Shaping a nanobody against YuxK

A phenylalanine on a short helical stretch sits at the centre of our binding site, with several acidic residues close by. It belongs to YuxK, a putative DCC family thiol-disulfide oxidoreductase from Actinomycetota, and our binder is a nanobody of 119 residues. Every structure here is computed, as is every effect on binding; nothing is measured.

The target: MIAGRPLLVFDGDCAFCTTWARRGQRWLGLEHVEPWQFLDLDELGLTQDECEQAVQWVTDDGDHCAAEFAVIASLRHAGGVWAVLGSVMALPGIRQLAGVVYRLVAKYRHKLPGGTPACSLPRVDPD

The starting nanobody: QVQLVESGGGLVQAGGSLRLSCAASGITLSTYNPGWYRQAPGKERELVAGIKSRYGTIYYADSVKGRFTISRDNAKNTVYLQMNSLKPEDTAVYYCAALRLLPGLYLYWGQGTQVTVSS

Predicted starting complex, target first:
């Protein structure tokens, strides 16, 4: 399966998720950010459960990653200062903290008012 | 040259109805996932309704379920959004979109049509 260009996939039924996915799209200049509800997930190699649990990043090659790794990948894709931020977030320690913050925000996202600046710092596990 | 042209927007009182149309040219809409997005003042663009053409699966946002109906006419290469029981919260610019993932990701947008629901 070939996605063509990188794609960030978020949960369109979540107002908090929609707000921050679209803000991230603007800030990073991402070409493709779409809710999983509009996408043929089988063509992307994704499941509904994966998309409901965390944001997904689908690469040009058709591979995908989730949660803090998707955030880091999107930052690195954006380039410039964002790529520097993504590389910093990938450092040991910072990556793990970002993963914890991501899980906490994801757990309480239904209780957060729209526009809450509780953006998770992503984590990256090198393997 | 691909164009998506929305029509049918306007001013309506709360409780009223509008039917939006989106005529496509330059693509065959039946091979795409057509959908409607909206953007209210001060808010981000959100998916309102969509059709996944591969299996005919229809999605509605919770805020419009039971009130809005998406449909299409492949012979006219057109997608519709019937909006009933309109509320002031439905006031937004409505955008038609068409998305295809294979053989490559293509996403087309219309120019938008204003829908205003007065109380």

We number each chain sequentially, without an antibody numbering scheme. The phenylalanine is target F38, surrounded by binder Y37, L47, K52, A97 and L99. The binder's CDR2 loop reaches target D13, D42 and E43, while CDR3 extends toward the target's N-terminus. Every swap is made in the working design, meaning the best binder so far.

1. How would G50K, A97R and P103L change the binder's engagement with the target? They are predicted to weaken it greatly. Binder A97 rests against target F38, G50 grazes that same ring, and P103 just reaches target I2. The mutant has no reliable placement, so we can only infer that long, charged side chains fit badly around the phenylalanine.

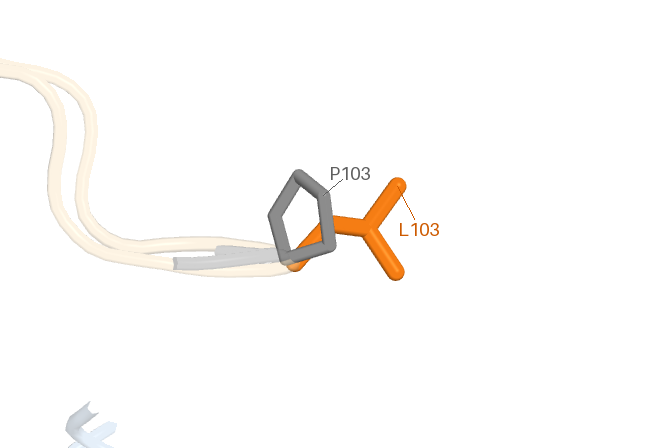
P103L is overlaid on the earlier pose, old side chain gray and new orange, with no target residue near enough to appear in blue. The close-ups each come from a single predicted structure, whose polar contacts are dashed; a bond that most other predictions lack is treated as absent in the text.

2. Do R54G, L101R and L105H strengthen binding? No, predicted binding gets much weaker, and the complex becomes uncertain. Glycine cannot make R54's salt bridges to target D42 and E43. Meanwhile, polar residues replace L101, which lies against target L39, D40 and L44, and L105, against target A3, L7 and H32. Any of these could be costly.

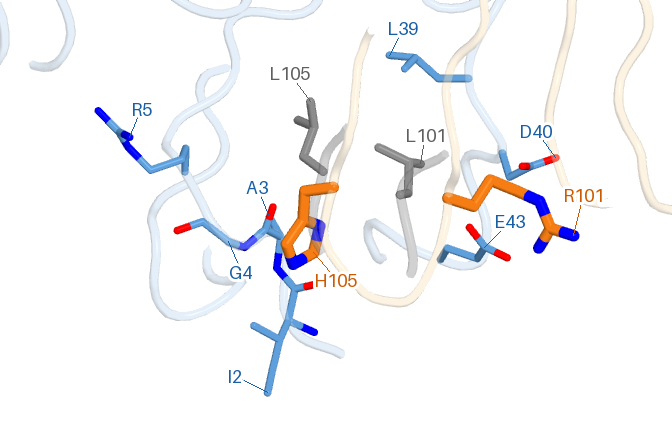
L101R and L105H are overlaid on the earlier pose near target I2, A3, L39, D40 and E43.

3. Would you expect P34W, G35W and K52Q to help? No, they should hinder engagement severely. Binder P34 and G35 in CDR1 only brush target F38, while K52 lies along target Q37, F38 and L39 and hydrogen-bonds to the L39 backbone. No dependable complex emerges, perhaps because tryptophans crowd a place shaped by small residues.

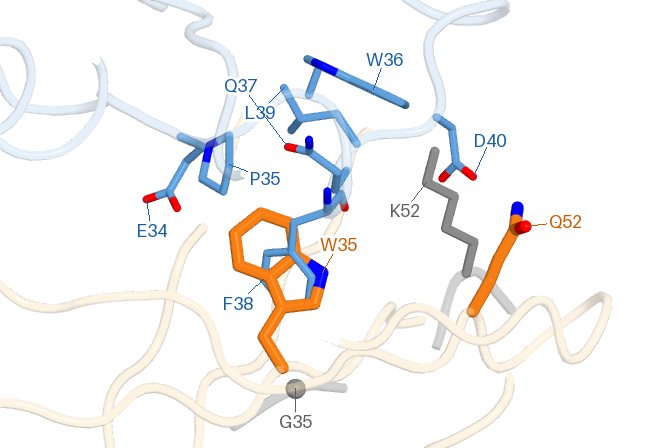
K52Q and G35W are overlaid on the earlier pose beside target E34 through D40.

4. Might the mutant with Y59T, L101H and L105M bind more poorly? Yes, far poorer binding is expected. Binder Y59 hydrogen-bonds to target D13 and leans on target Q37, a reach that threonine probably lacks. But the packing leucines 101 and 105 change too, and without a trustworthy structure we cannot divide the blame.

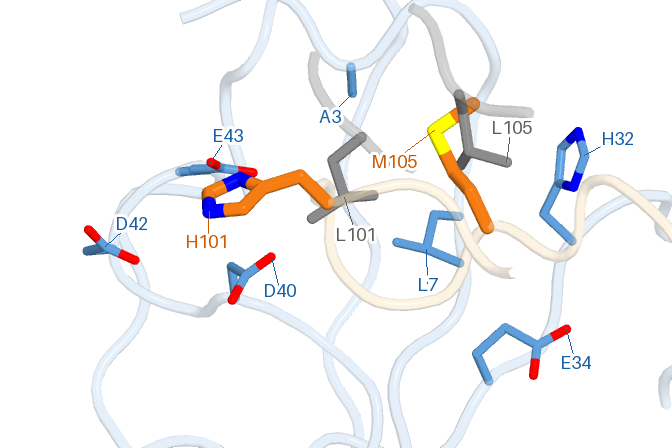
L105M and L101H are overlaid on the earlier pose near target L7, H32, D40 and E43.

5. What would K52H, Y55L and L107K do to engagement? They weaken it sharply in the prediction, leaving no settled binding mode. Binder Y55 only skims target D42, as L107 does target E34. That makes K52H the natural suspect, since histidine may not reach the backbone of target L39, though the swap is not tested alone.

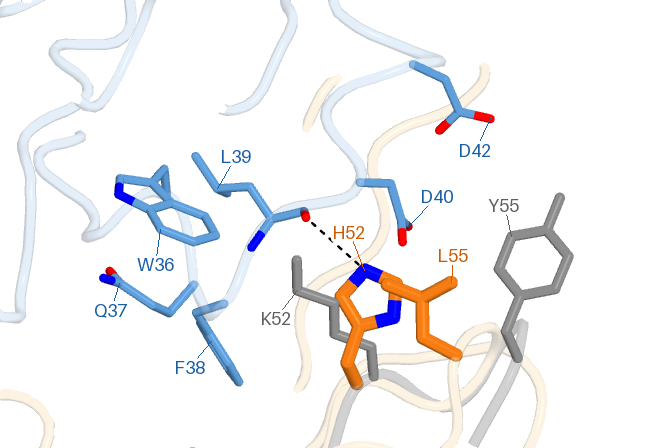
K52H and Y55L appear with target W36 through D40 and D42.

6. Does the binder hold more tightly with Y55E, L99F and L105M? No, modelled binding gets weaker, and the mutant's position is unclear. Binder L99 fits against target E34, F38 and L39, where a rigid ring may be awkward. E55 could also be repelled by target D42, and M105 reshapes a side chain facing target L7 and H32.

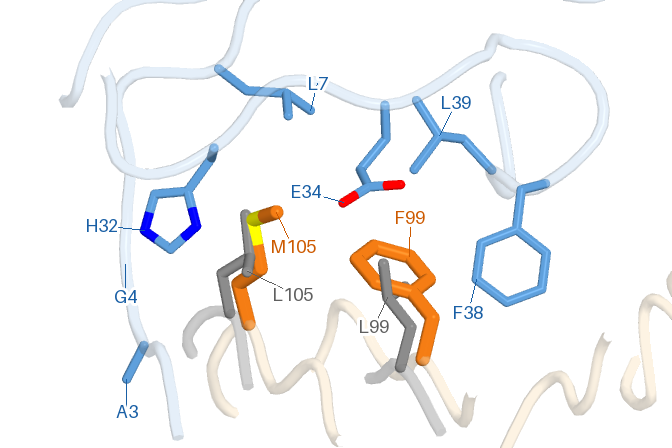
L105M and L99F appear with target L7, H32, E34, F38 and L39.

7. Should Y59A, L105V and L107V help the binder engage? No, they are expected to hinder it badly. Each swap shortens a side chain: alanine cannot offer Y59's hydrogen bond to target D13, and the valines have less reach toward target L7, H32 and E34. Lost contact is a plausible cause, although no credible complex is available to confirm it.

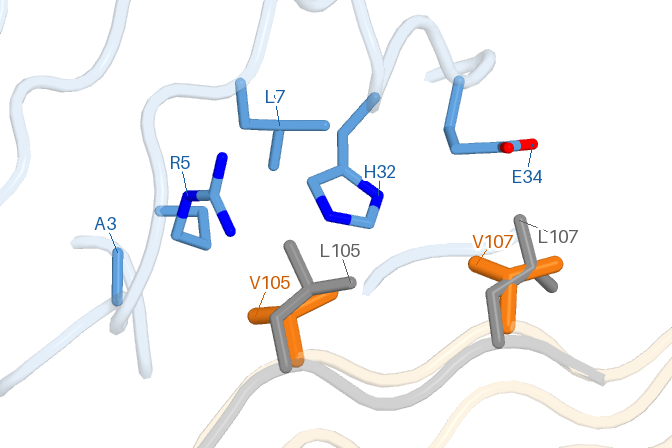
L105V and L107V are overlaid on the earlier pose near target A3, L7, H32 and E34.

8. Might G35M, K52I and L105V make a poorer binder? Yes, a much poorer one is predicted, with no clear placement. Isoleucine's side chain cannot donate K52's hydrogen bond to the backbone of target L39. Methionine adds bulk near target F38, and valine again trims the side chain facing target L7.

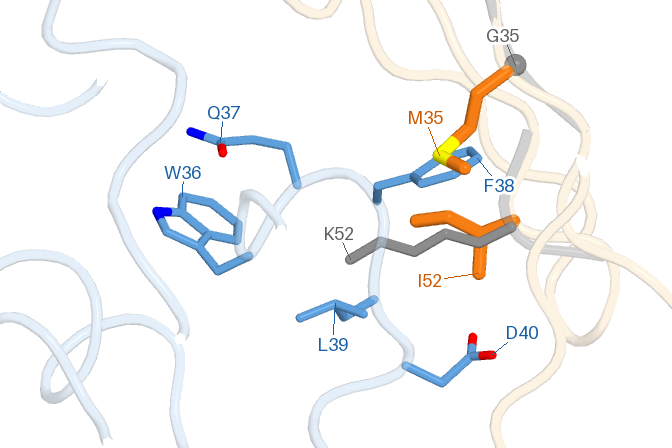
K52I and G35M are overlaid on the earlier pose beside target W36 through D40.

9. How would S53A and R54K change engagement? They leave it about the same in the prediction, so we keep the starting design. Binder position 53 makes no lasting target contact either way. K54 keeps the salt bridge to target D42 but loses the one to E43, while binder N33 gains packing on target F38. Lysine seems a tolerable stand-in here.

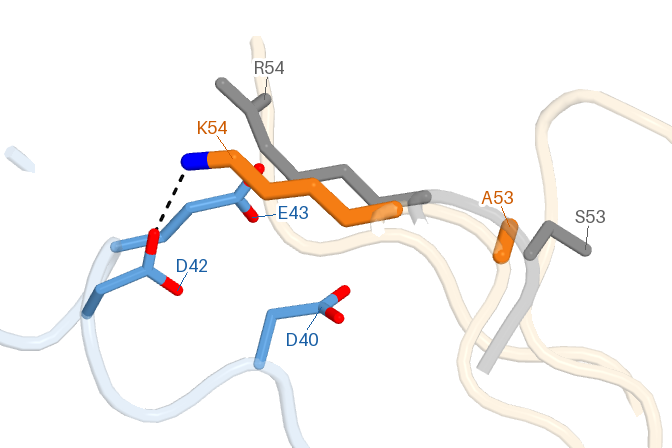
R54K and S53A appear with target D40, D42 and E43.

10. Do Y59F, L99Q and L101M strengthen binding? No, computed binding falls steeply, and the arrangement is unresolved. Phenylalanine lacks the hydroxyl that Y59 offers target D13, glutamine brings a polar group toward target F38 and L39, and methionine replaces a leucine against target L44. Swaps of similar size can still change the chemistry considerably.

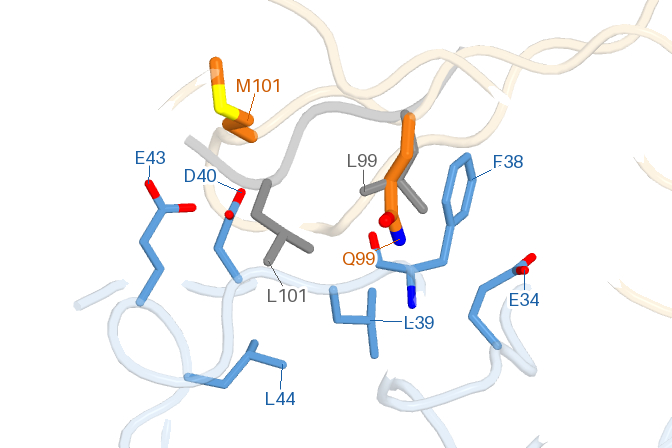
L101M and L99Q are overlaid on the earlier pose near target E34, F38, L39 and L44.

11. Would you expect G35S, Y59R and P103A to help? No, engagement should suffer greatly. Arginine looks like a partner for target D13, yet no convincing complex forms. It may be a poor substitute for a ring that also rests on target Q37. Binder G35 and P103 make only glancing contacts, but replacing glycine and proline may alter backbone shape.

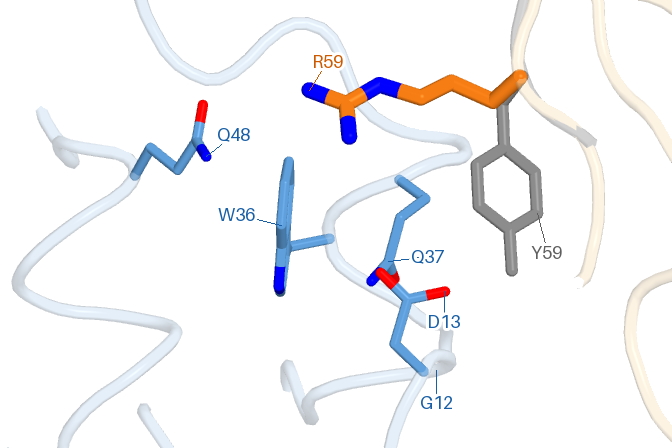
Y59R is overlaid on the earlier pose near target D13, W36 and Q37.

12. Might the mutant with P34T, Y59H and L102R bind more poorly? No, it is predicted to bind better, and it becomes the working design. H59 keeps the hydrogen bond to target D13 and the packing on Q37. Where L102 lies against target M1 and E43, R102 forms a salt bridge with E43, while T34 still only grazes target F38. Binder N33 gains packing on that ring as K52 loses it, and binder L101 leaves target L39. The new charge pair is an attractive explanation, but the swaps arrive together.

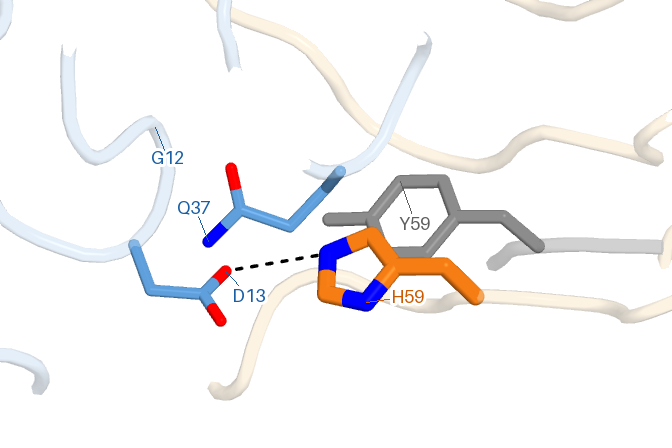
Y59H appears with target G12, D13 and Q37.

13. How would K52H, R102Y and L105V affect engagement? They are predicted to weaken it drastically. Tyrosine cannot keep R102's salt bridge to target E43, histidine puts the bond to the target L39 backbone at risk, and valine may fall short of target L7 and H32. The mutant's own contacts are too uncertain to read.

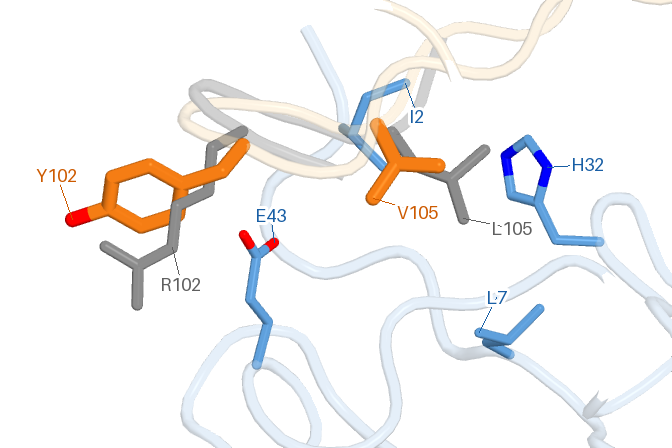
L105V and R102Y are overlaid on the earlier pose near target I2, L7, H32 and E43.

14. Do G104M, L105I and Y106R strengthen binding? Yes, predicted binding improves, and all three are carried forward. G104 hardly meets target I2, whereas M104 rests on target A3. Position 105 shifts from target L7 and H32 to I2 and H32, and the backbones of binder I105 and P103 now hydrogen-bond to that of target A3. Binder L101 and R102 also gain target I2, though L99 loses target E34; position 106 stays uninvolved. CDR3 appears to settle along the target's N-terminus, with backbone pairing holding it in register.

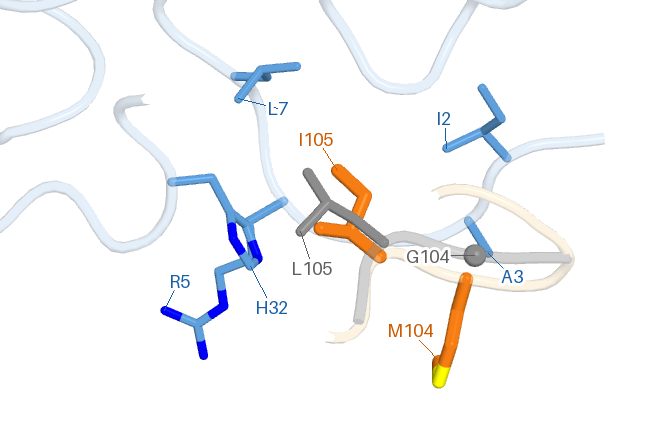
L105I and G104M appear with target I2, A3, R5, L7 and H32.

15. Would you expect S53A and R106T to help? Yes, the prediction says they should, and both join the working design. Neither position holds a steady target contact before or after. Elsewhere, binder L99 regains target E34 and K52 loses its packing on target L39. These contacts do not really explain the gain.

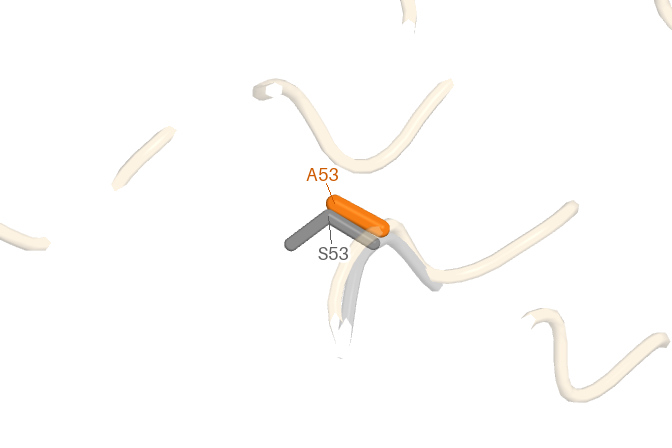
S53A appears with no target residue close enough to draw.

16. Might L99F, M104P and I105V make binding poorer? Yes, far poorer binding is expected, with no reliable docking. Proline replaces the methionine on target A3 and may distort the backbone pairing on either side. Valine shortens I105, which by now touches target I2, G4, R5, L7 and H32, and phenylalanine again adds bulk beside target F38.

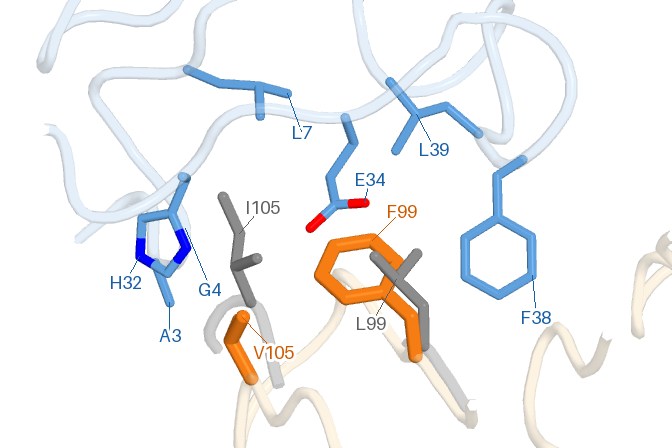
I105V and L99F appear with target A3, L7, H32, F38 and L39.

17. How would G50S, L101Y and R102V change engagement? They weaken it greatly in the model. S50 goes from glycine's light touch to packing on target F38 and bonding to the target Q37 backbone. Y101 keeps target I2, trades L44 for L39 and D40, and bonds to the D40 backbone. But V102 only brushes target M1, giving up I2 and the E43 salt bridge. Binder K52 gains contacts, while N33 and L99 lose packing. New hydrogen bonds apparently need not repay what is lost.

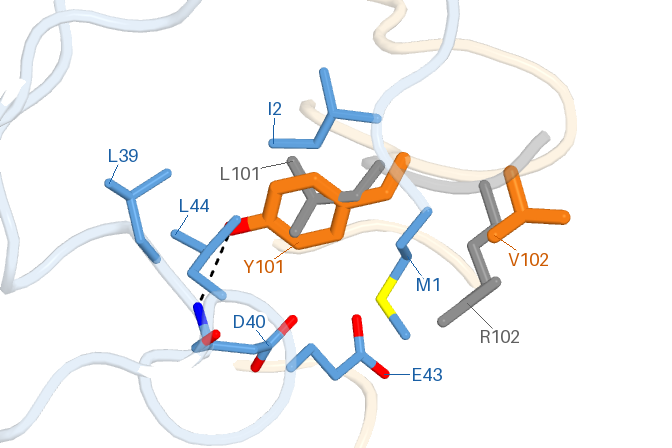
L101Y and R102V appear with target M1, I2, L39, D40, E43 and L44.

18. Do T34N and M104Y strengthen binding? No, predicted binding gets weaker. N34 skims target F38 just as threonine does, but Y104 scarcely reaches target A3, where methionine packs. Binder I105 loses its backbone bond to A3, R102 loses target I2, and L99 loses target E34. This suggests a loosened CDR3, though neither swap is isolated.

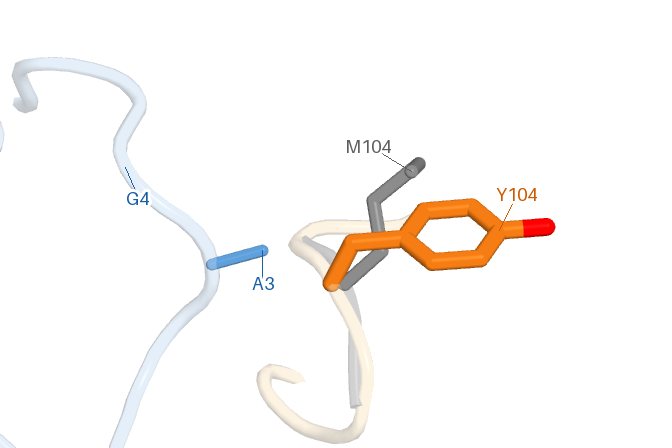
M104Y appears with target A3 and G4.

The best design is therefore mutant 15, carrying P34T, S53A, Y59H, L102R, G104M, L105I and Y106T relative to the start. It is predicted to bind far better than the starting nanobody, and its interface is modelled with confidence.

Its sequence: QVQLVESGGGLVQAGGSLRLSCAASGITLSTYNTGWYRQAPGKERELVAGIKARYGTIHYADSVKGRFTISRDNAKNTVYLQMNSLKPEDTAVYYCAALRLRPMITLYWGQGTQVTVSS

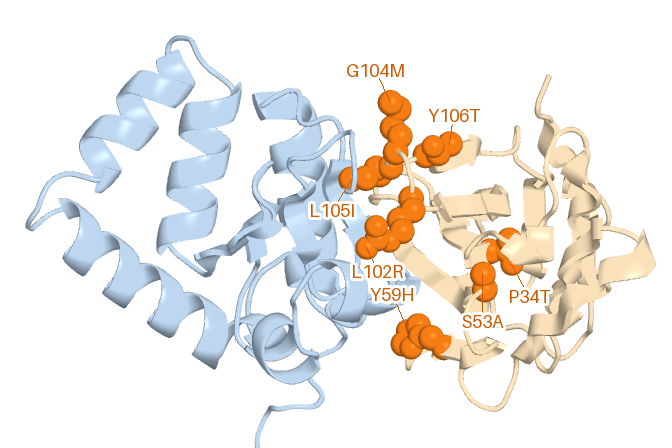
The final complex shows the target in pale blue and the binder in pale orange, with side chains that differ from the start as orange spheres.

So what does this target want? Around target F38, the predictions favor close packing from binder N33, Y37, L47, A97 and L99, with glycines at 35 and 50. At the polar rim, they favor K52 bonding to the target L39 backbone, a hydrogen-bonding ring at 59 for target D13, and positive charges at 54 and 102 for target D42 and E43. Binder E44, never varied, pairs with target R23 and R26. Along the target's N-terminus, they favor hydrophobic L101, M104 and I105 on a loop whose backbone pairs with target A3.

Since the swaps come in groups, the cautions are inferences. The predictions favor avoiding bulky or charged additions around target F38, replacements for binder K52, L99 or L101, valine at 105, and changes that sacrifice R102's salt bridge or the backbone pairing of CDR3.